User: Here is a minibinder designed against CasE, a subunit of the CRISPR Cascade complex from Telmatospirillum sp. How does it sit?

Target: MTFLTLAELRGDTRQALDLVRALGRDAGQDGGHRLIWSLFGGDAGARRDFLYRTSPGRRFLIVSARMPAGDPAIWRLQSKPYAPAIVVGQRFGFSLRVNPSMSLSQPARGKSKRLDLFQYHKITSPGAIDPAEREALVLAWLERKLAGLGAALETEMSFLSGLQPIRLRGKERNGRSALLTAADTEGVLSVTAPEVLSAALTAGIGHGKAYGLGLLLLRPLGPPNDARV

Starting binder: MSRRSRLINKELEKVMNSKNSVVSPKTAERFLKKLLDKLEREAKESGDSEDSEEYVEKKFKEYADEFHEFTVDWIKFPYLSE

Predicted starting complex, target first:
Amino acid sequence: MTFLTLAELRGDTRQALDLVRALGRDAGQDGGHRLIWSLFGGDAGARRDFLYRTSPGRRFLIVSARMPAGDPAIWRLQSKPYAPAIVVGQRFGFSLRVNPSMSLSQPARGKSKRLDLFQYHKITSPGAIDPAEREALVLAWLERKLAGLGAALETEMSFLSGLQPIRLRGKERNGRSALLTAADTEGVLSVTAPEVLSAALTAGIGHGKAYGLGLLLLRPLGPPNDARV
Amino acid sequence: MSRRSRLINKELEKVMNSKNSVVSPKTAERFLKKLLDKLEREAKESGDSEDSEEYVEKKFKEYADEFHEFTVDWIKFPYLSE
């Protein structure tokens, strides 16, 4: 069974403020991951089984296999079973923070190298790109990704709402932090394979899940013409 | 002010006045311009309607309403609560 949880750190208790200070000082951008992990007994094992997304106001959306539990002096939690009813042809508004990446084939080495989408584009199609071209690259990537996950992107109703680097603490090389590109995307999609899409909602999309990426959020939409008349 | 600018500014004002929007006014403006361009191009290429301006305005309003619907703060909008 999967759960959807709205988690909010209380702003009115000393225990919550102390926790945020302790984790925020040490964690860089992975502080959210450690904070969410604490809701699952701190027993990490070898495997993450949750997705999350941060929001302003110390709020988090969490999709998890286990019911989160936290000290009520620190957390306000609202959980429900998460089993979305998804059918072929249904339209959804979506929001997805994701790491767009590509594999660059290296046949001379018999392997592939994973690159950020923009690093990949710079190598395969040199030249400066403007913000509209950057958006088109992300949407084309997203369209292909979603097509393999049981959804068809309505590209004309979709857009890039943000693009920012995430510093990867503990992944330093020669004193420099590694960076992960986070793309904020919004738009409309329709369902082509409900079971595949349902699995993706809980498994997550792309890399960087420890940094709050890959949680696809859906809002049902009506038919564009008939539902609005 | 042109009709195109009036249409876009009307919808852009809704974004600027909303406390729940998750998109910047600059991003919203870029999307609304792209949307209107697409609708105008489609109406011209179809050649079916003599009232293509009215058709474009109607469609622009419908899609803009959808845009406002899905660009709100998702945490305040209990997804799948119904």

Reply: The binder's second and third helices surround the target's Met157 and Phe159, flanked by salt bridges to target Glu135 and Arg91. Its fourth helix lies across strands bearing the target's Leu6, Leu61 and Leu217 to Arg219. Every structure and outcome here is computed by a prediction model, not measured.

User: The starting design is the current lead, then. What about lysine in place of Glu66, which forms the bridge to target Arg91?

Reply: This candidate comes out far behind in the prediction. Lysine puts a positive charge beside Arg91, probably turning attraction into repulsion.

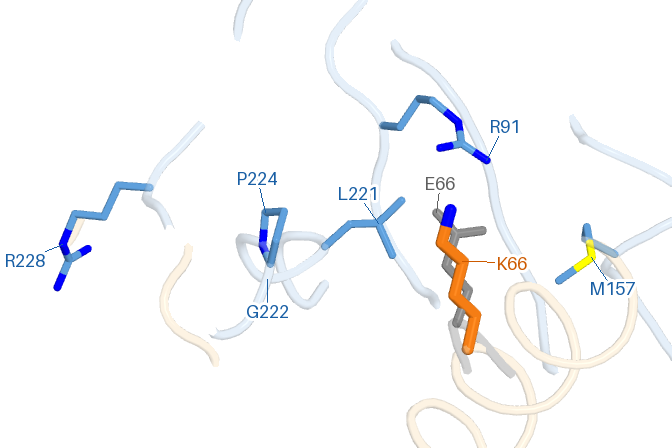
Lysine in place of Glu66 near target Arg91, with the old side chain gray, the new one orange and target residues blue. Dashes in these pictures mark polar contacts in a single prediction; the text follows the consensus of the predictions, so the two can differ.

User: Take threonine in place of Val22, tyrosine in place of Phe67 and leucine in place of Tyr79. On the target, Val22 grazes Glu186, Phe67 meets Phe159, and Tyr79 contacts Lys80, Leu218 and Arg219.

Reply: That is a much poorer predicted binder. Thr22 hydrogen-bonds to target Glu186 and Tyr67 stays on Phe159, but Leu79 only skims the target. Losing that ring may hurt, though no swap is isolated.

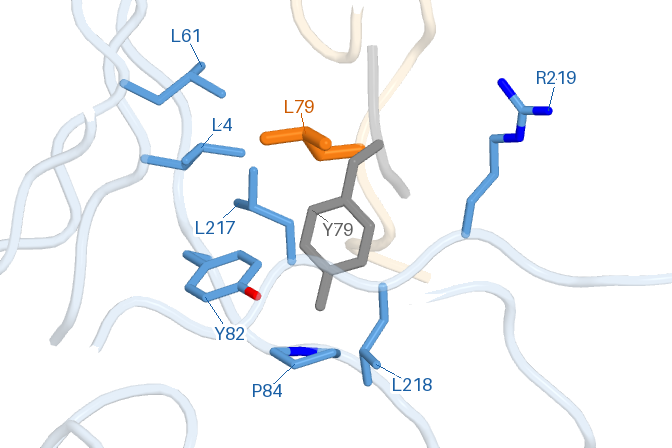
Leucine in place of Tyr79 near target Leu61, Leu217 and Leu218.

User: And isoleucine in place of Phe70, which covers target Gly93, Phe159 and Glu186 to Val188?

Reply: It comes out ahead in the prediction and becomes the current lead. Ile70 keeps target Gly93, Gly187 and Val188, leaves Phe159 and Glu186, and adds Leu221. A compact hydrophobic group may settle well over the glycines in this design, though the contacts give no clear reason.

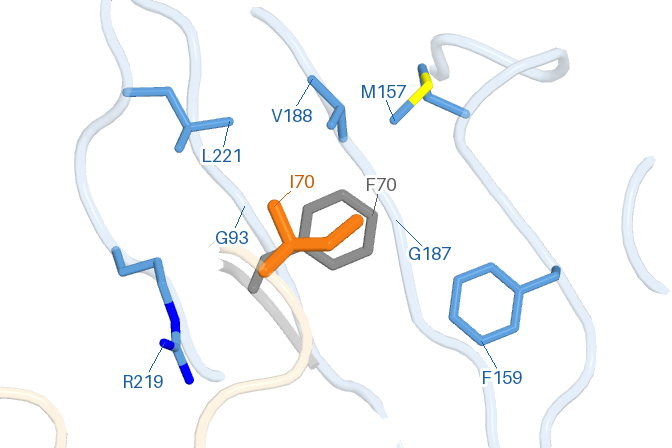
Isoleucine in place of Phe70 near target Gly93, Val188 and Leu221.

User: Ile75 rests on the target's Leu6, Arg59 and Leu61. How does glutamate in place of Ile75 fare?

Reply: It is inferior by the score. Glu75 keeps those neighbors and hydrogen-bonds to target Ser55, but forms no salt bridge with Arg59. Pressing a charge against two leucines likely costs more than the bond repays.

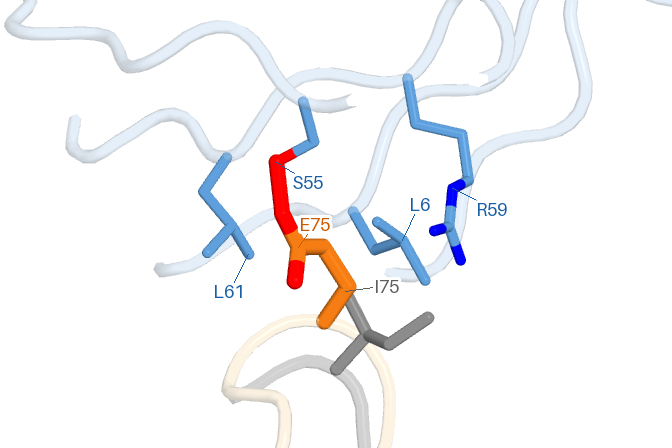
Glutamate in place of Ile75 among target Leu6, Ser55, Arg59 and Leu61.

User: Consider tryptophan in place of Tyr63, tyrosine in place of Glu69 and isoleucine in place of Phe77. The old residues touch target Met157 and Asn225, Arg219 and Leu221, and Arg219, respectively.

Reply: The prediction is about level, so the current lead stays. All three keep their partners, and Trp63 adds target Val229. Preserving the packing may explain the tie.

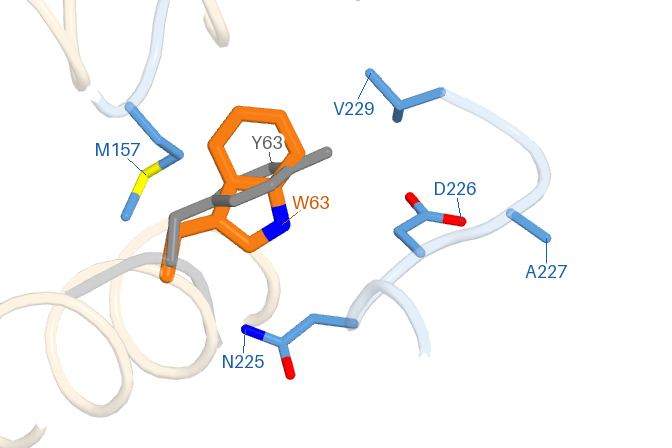
Tryptophan in place of Tyr63 near target Met157, Asn225 and Val229.

User: What about serine in place of Glu66? The glutamate bridges to target Arg91, lies against Met157 and Leu221, and is close to the like-charged Glu154.

Reply: By the score it is far inferior. Ser66 loses the bridge and only brushes target Met157 and Asn225. Since a neutral residue suffers as lysine does, the acid's pairing with Arg91 seems valuable in itself.

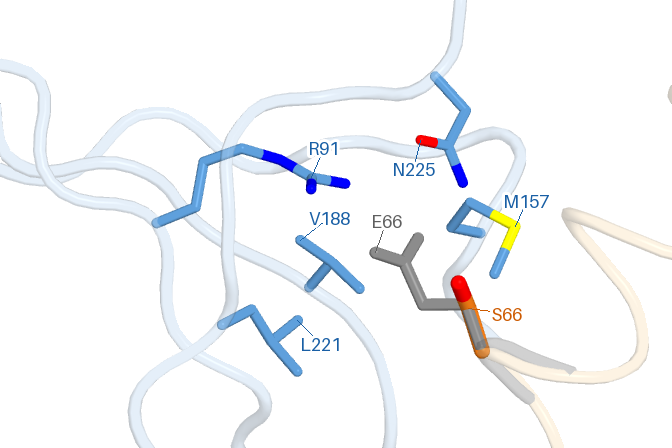
Serine in place of Glu66 near target Arg91, Met157 and Asn225.

User: Suppose we put lysine in place of Phe31, which leans on target Met157 and Phe159.

Reply: The result is a poorer predicted binder. Lys31 still touches target Phe159, bridges to Glu135 and bonds to the backbone of Thr155 and Ser158. However, Met157 loses the ring, and binder Lys34 loses its own bridge to Glu135. The swap appears to trade hydrophobic packing for a charge pair that a neighbor already supplied.

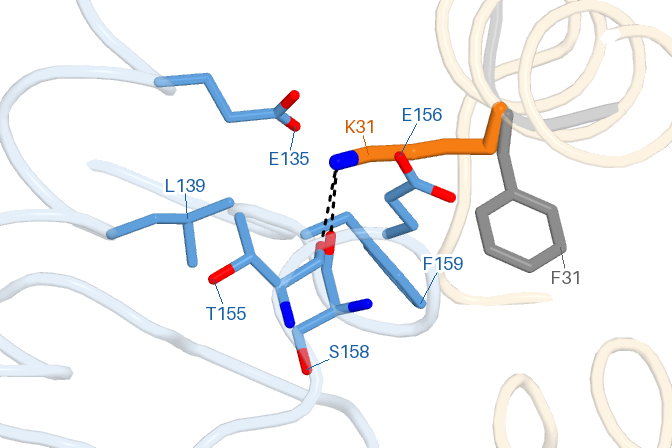
Lysine in place of Phe31 near target Glu135 and Phe159, with the old binder laid onto the new pose.

User: And glutamine in place of Thr27, which sits against target Phe159 and Ser161?

Reply: It falls far behind in the prediction. Gln27 bonds to the backbone of target Leu160, while binder Arg30 loses that same bond and Lys34 loses its bridge. The longer side chain probably displaces a working polar network.

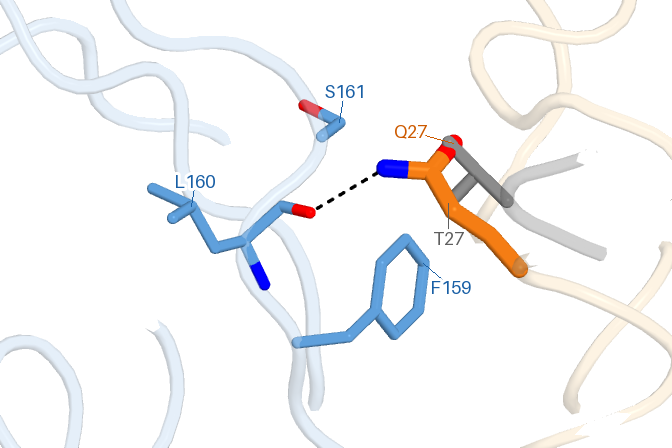
Glutamine in place of Thr27 beside target Phe159, Leu160 and Ser161.

User: How about isoleucine in place of Tyr63, the ring against target Met157 and Asn225?

Reply: This is a far poorer predicted binder. Ile63 retains only Met157. Given the tie for the candidate containing tryptophan, this spot seems to suit a large aromatic group.

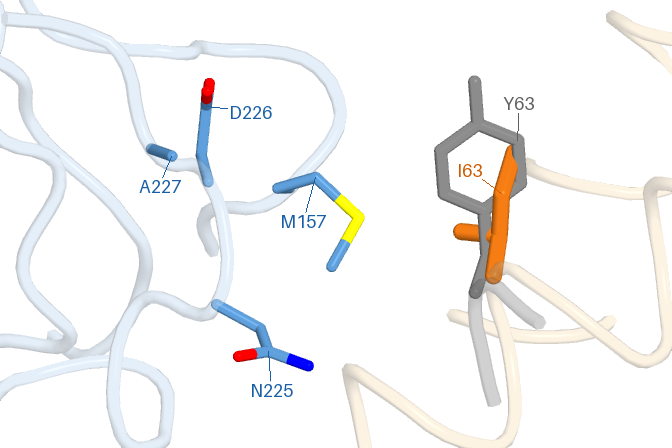
Isoleucine in place of Tyr63 near target Met157 and Asn225.

User: What does valine in place of Tyr55 do? That tyrosine lies on target Arg228.

Reply: The score hardly moves, and the current lead stands. Val55 has no lasting contact, which suggests that packing on the target's tail here adds little.

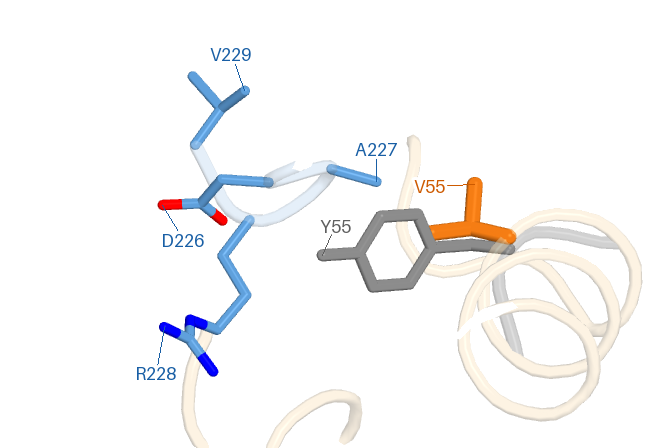
Valine in place of Tyr55 near target Arg228.

User: Take arginine in place of Lys34, leucine in place of Pro78 and phenylalanine in place of Tyr79. Lys34 bridges to target Glu135, while the other two now just graze Lys80.

Reply: This candidate is a better predicted binder, and all three swaps enter the current lead. Arg34 keeps the bridge and bonds to the target backbone at Thr155, Glu156 and Ser158. Leu78 meets target Leu4 and makes a backbone bond to Lys80. Phe79 nestles against target Leu4 to Leu6, Leu61, Gln78 and Lys80. Arginine's extra hydrogen-bond donors and the new hydrophobic cover could both help, but their shares cannot be separated.

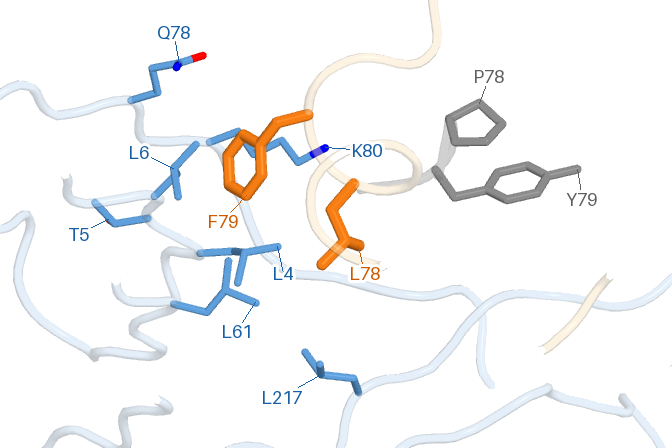
Phenylalanine in place of Tyr79 and leucine in place of Pro78 near target Leu4, Leu6 and Lys80, with the old binder laid onto the new pose.

User: What of serine in place of Val72, tyrosine in place of Phe77 and glutamine in place of Glu82? Val72 makes a backbone bond to target Arg219, Phe77 rests on that arginine, and Glu82 has no steady partner.

Reply: It draws even in the prediction and is not kept. Ser72 adds a bond to target Arg219, Tyr77 also reaches Pro220, and Gln82 stays free. These additions may be too exposed to matter.

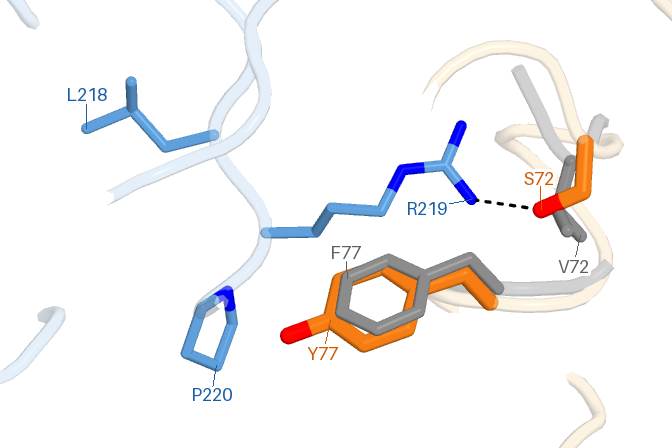
Tyrosine in place of Phe77 and serine in place of Val72 near target Arg219 and Pro220.

User: Now asparagine in place of Asp48, phenylalanine in place of Ile70 and threonine in place of Val72. Asp48 has no stable contact, Ile70 covers the patch around target Gly93, and both Ile70 and Val72 make backbone bonds to Arg219.

Reply: It is an equally good predicted binder, so the current lead remains. Phe70 regains target Phe159 and Glu186, Thr72 keeps the backbone bond, and Asn48 stays clear. Isoleucine's earlier edge may depend on its surroundings, or be masked by the other swaps.

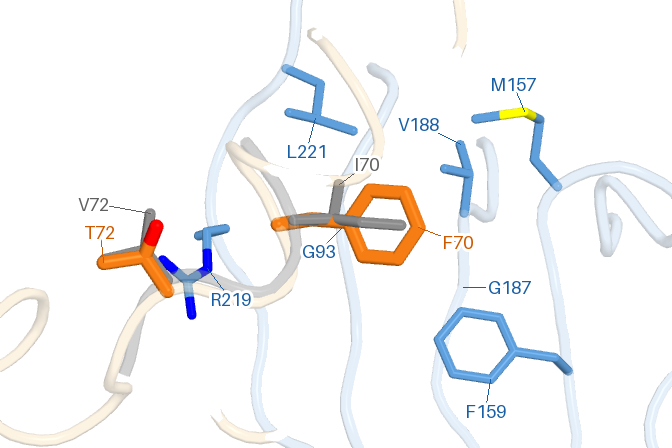
Phenylalanine in place of Ile70 and threonine in place of Val72 near target Gly93, Phe159 and Arg219.

User: Consider serine in place of Val72, isoleucine in place of Trp74 and glutamate in place of Ile75. On the target, Val72 bonds to Arg219, Trp74 spans Gly93 to Ser95 and Leu217 to Arg219, and Ile75 meets Leu6, Arg59 and Leu61.

Reply: The prediction puts it behind. Ser72 holds its bond, but Ile74 touches only target Leu61 and Glu75 scarcely reaches Leu6. Binder Phe77 takes over part of the tryptophan's patch. Losing the broad ring plausibly hurts, though Glu75 is unfavorable even alone.

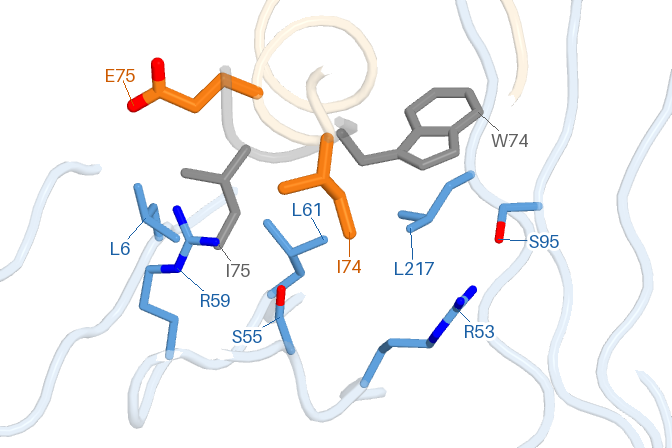
Isoleucine in place of Trp74 and glutamate in place of Ile75 near target Leu6, Leu61 and Ser95.

User: And proline in place of Lys58, isoleucine in place of Leu78 and tryptophan in place of Phe79? Lys58 has no regular partner, while the other two cover the area around target Leu4 and Lys80.

Reply: The score ranks it inferior. Ile78 makes only glancing contact, and Trp79 trades target Leu61 for Ser79. Pro58 stays off the target but could disturb the binder's third helix. Any of these might be responsible.

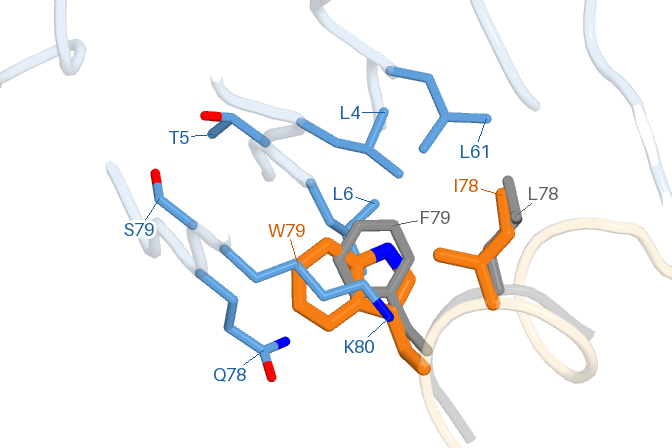
Tryptophan in place of Phe79 and isoleucine in place of Leu78 near target Leu4, Leu61 and Lys80.

User: How about arginine in place of Glu62, arginine in place of Glu69 and isoleucine in place of Val72? Glu62 skims target Asn225 and Asp226, Glu69 lies on Leu221, and both Glu69 and Val72 make backbone bonds to Arg219.

Reply: It comes out neither ahead nor behind in the prediction, and is set aside. Arg62 bonds to the backbone of target Asn225, while Arg69 only grazes Arg219. Ile72 keeps the backbone bond, which may explain why several side chains fit there.

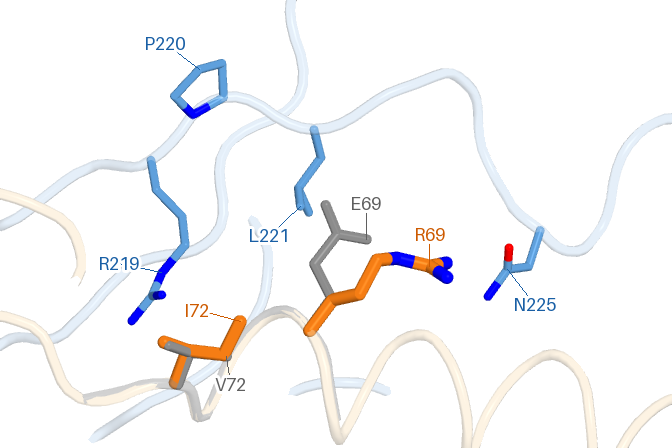
Arginine in place of Glu69 and isoleucine in place of Val72 near target Arg219 and Leu221.

User: What about arginine in place of the binder's Lys59, which lightly touches target Ala227?

Reply: It is comparable by the score, leaving the current lead unchanged. Binder Arg59 bridges to target Asp226, but a charge pair on a likely flexible tail may be worth little.

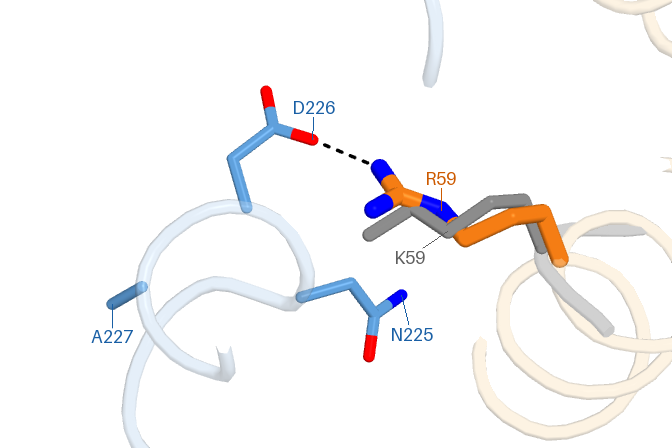
Arginine in place of Lys59 near target Asp226 and Ala227.

User: Which design is best overall, and what does this target want?

Reply: The best carries Arg34, Ile70, Leu78 and Phe79. It is a far better predicted binder than the start, with a confidently modelled interface.

Final binder: MSRRSRLINKELEKVMNSKNSVVSPKTAERFLKRLLDKLEREAKESGDSEDSEEYVEKKFKEYADEFHEITVDWIKFLFLSE

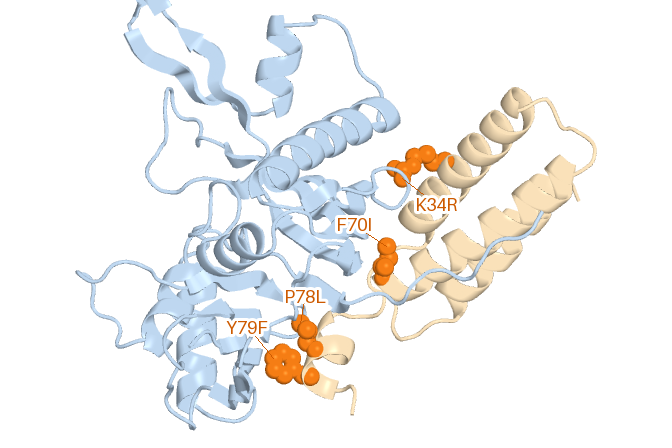
The final complex, with the target pale blue, the binder pale orange and side chains that differ from the start as orange spheres.

The predictions favor hydrophobic cover in three areas. Binder Phe31, Phe67 and a large aromatic at 63 surround target Met157 and Phe159. Isoleucine at 70, or possibly phenylalanine, joins Trp74 around target Gly93. Ile75, Leu78 and Phe79 cover the target's Leu4, Leu6 and Leu61. The support for Trp74, Leu78 and Phe79 comes only from grouped swaps, and that for Phe67 mainly from its contacts.

They also favor an acid at binder position 66 facing target Arg91, and positive side chains at 30 and 34 facing Glu135, with a small residue at 27 leaving them room. They disfavor charges at 31 or 75, loss of the acid at 66 or the ring at 63, and new polar bonds that displace existing ones. Extra contacts with the target's tail bring no evident predicted gain.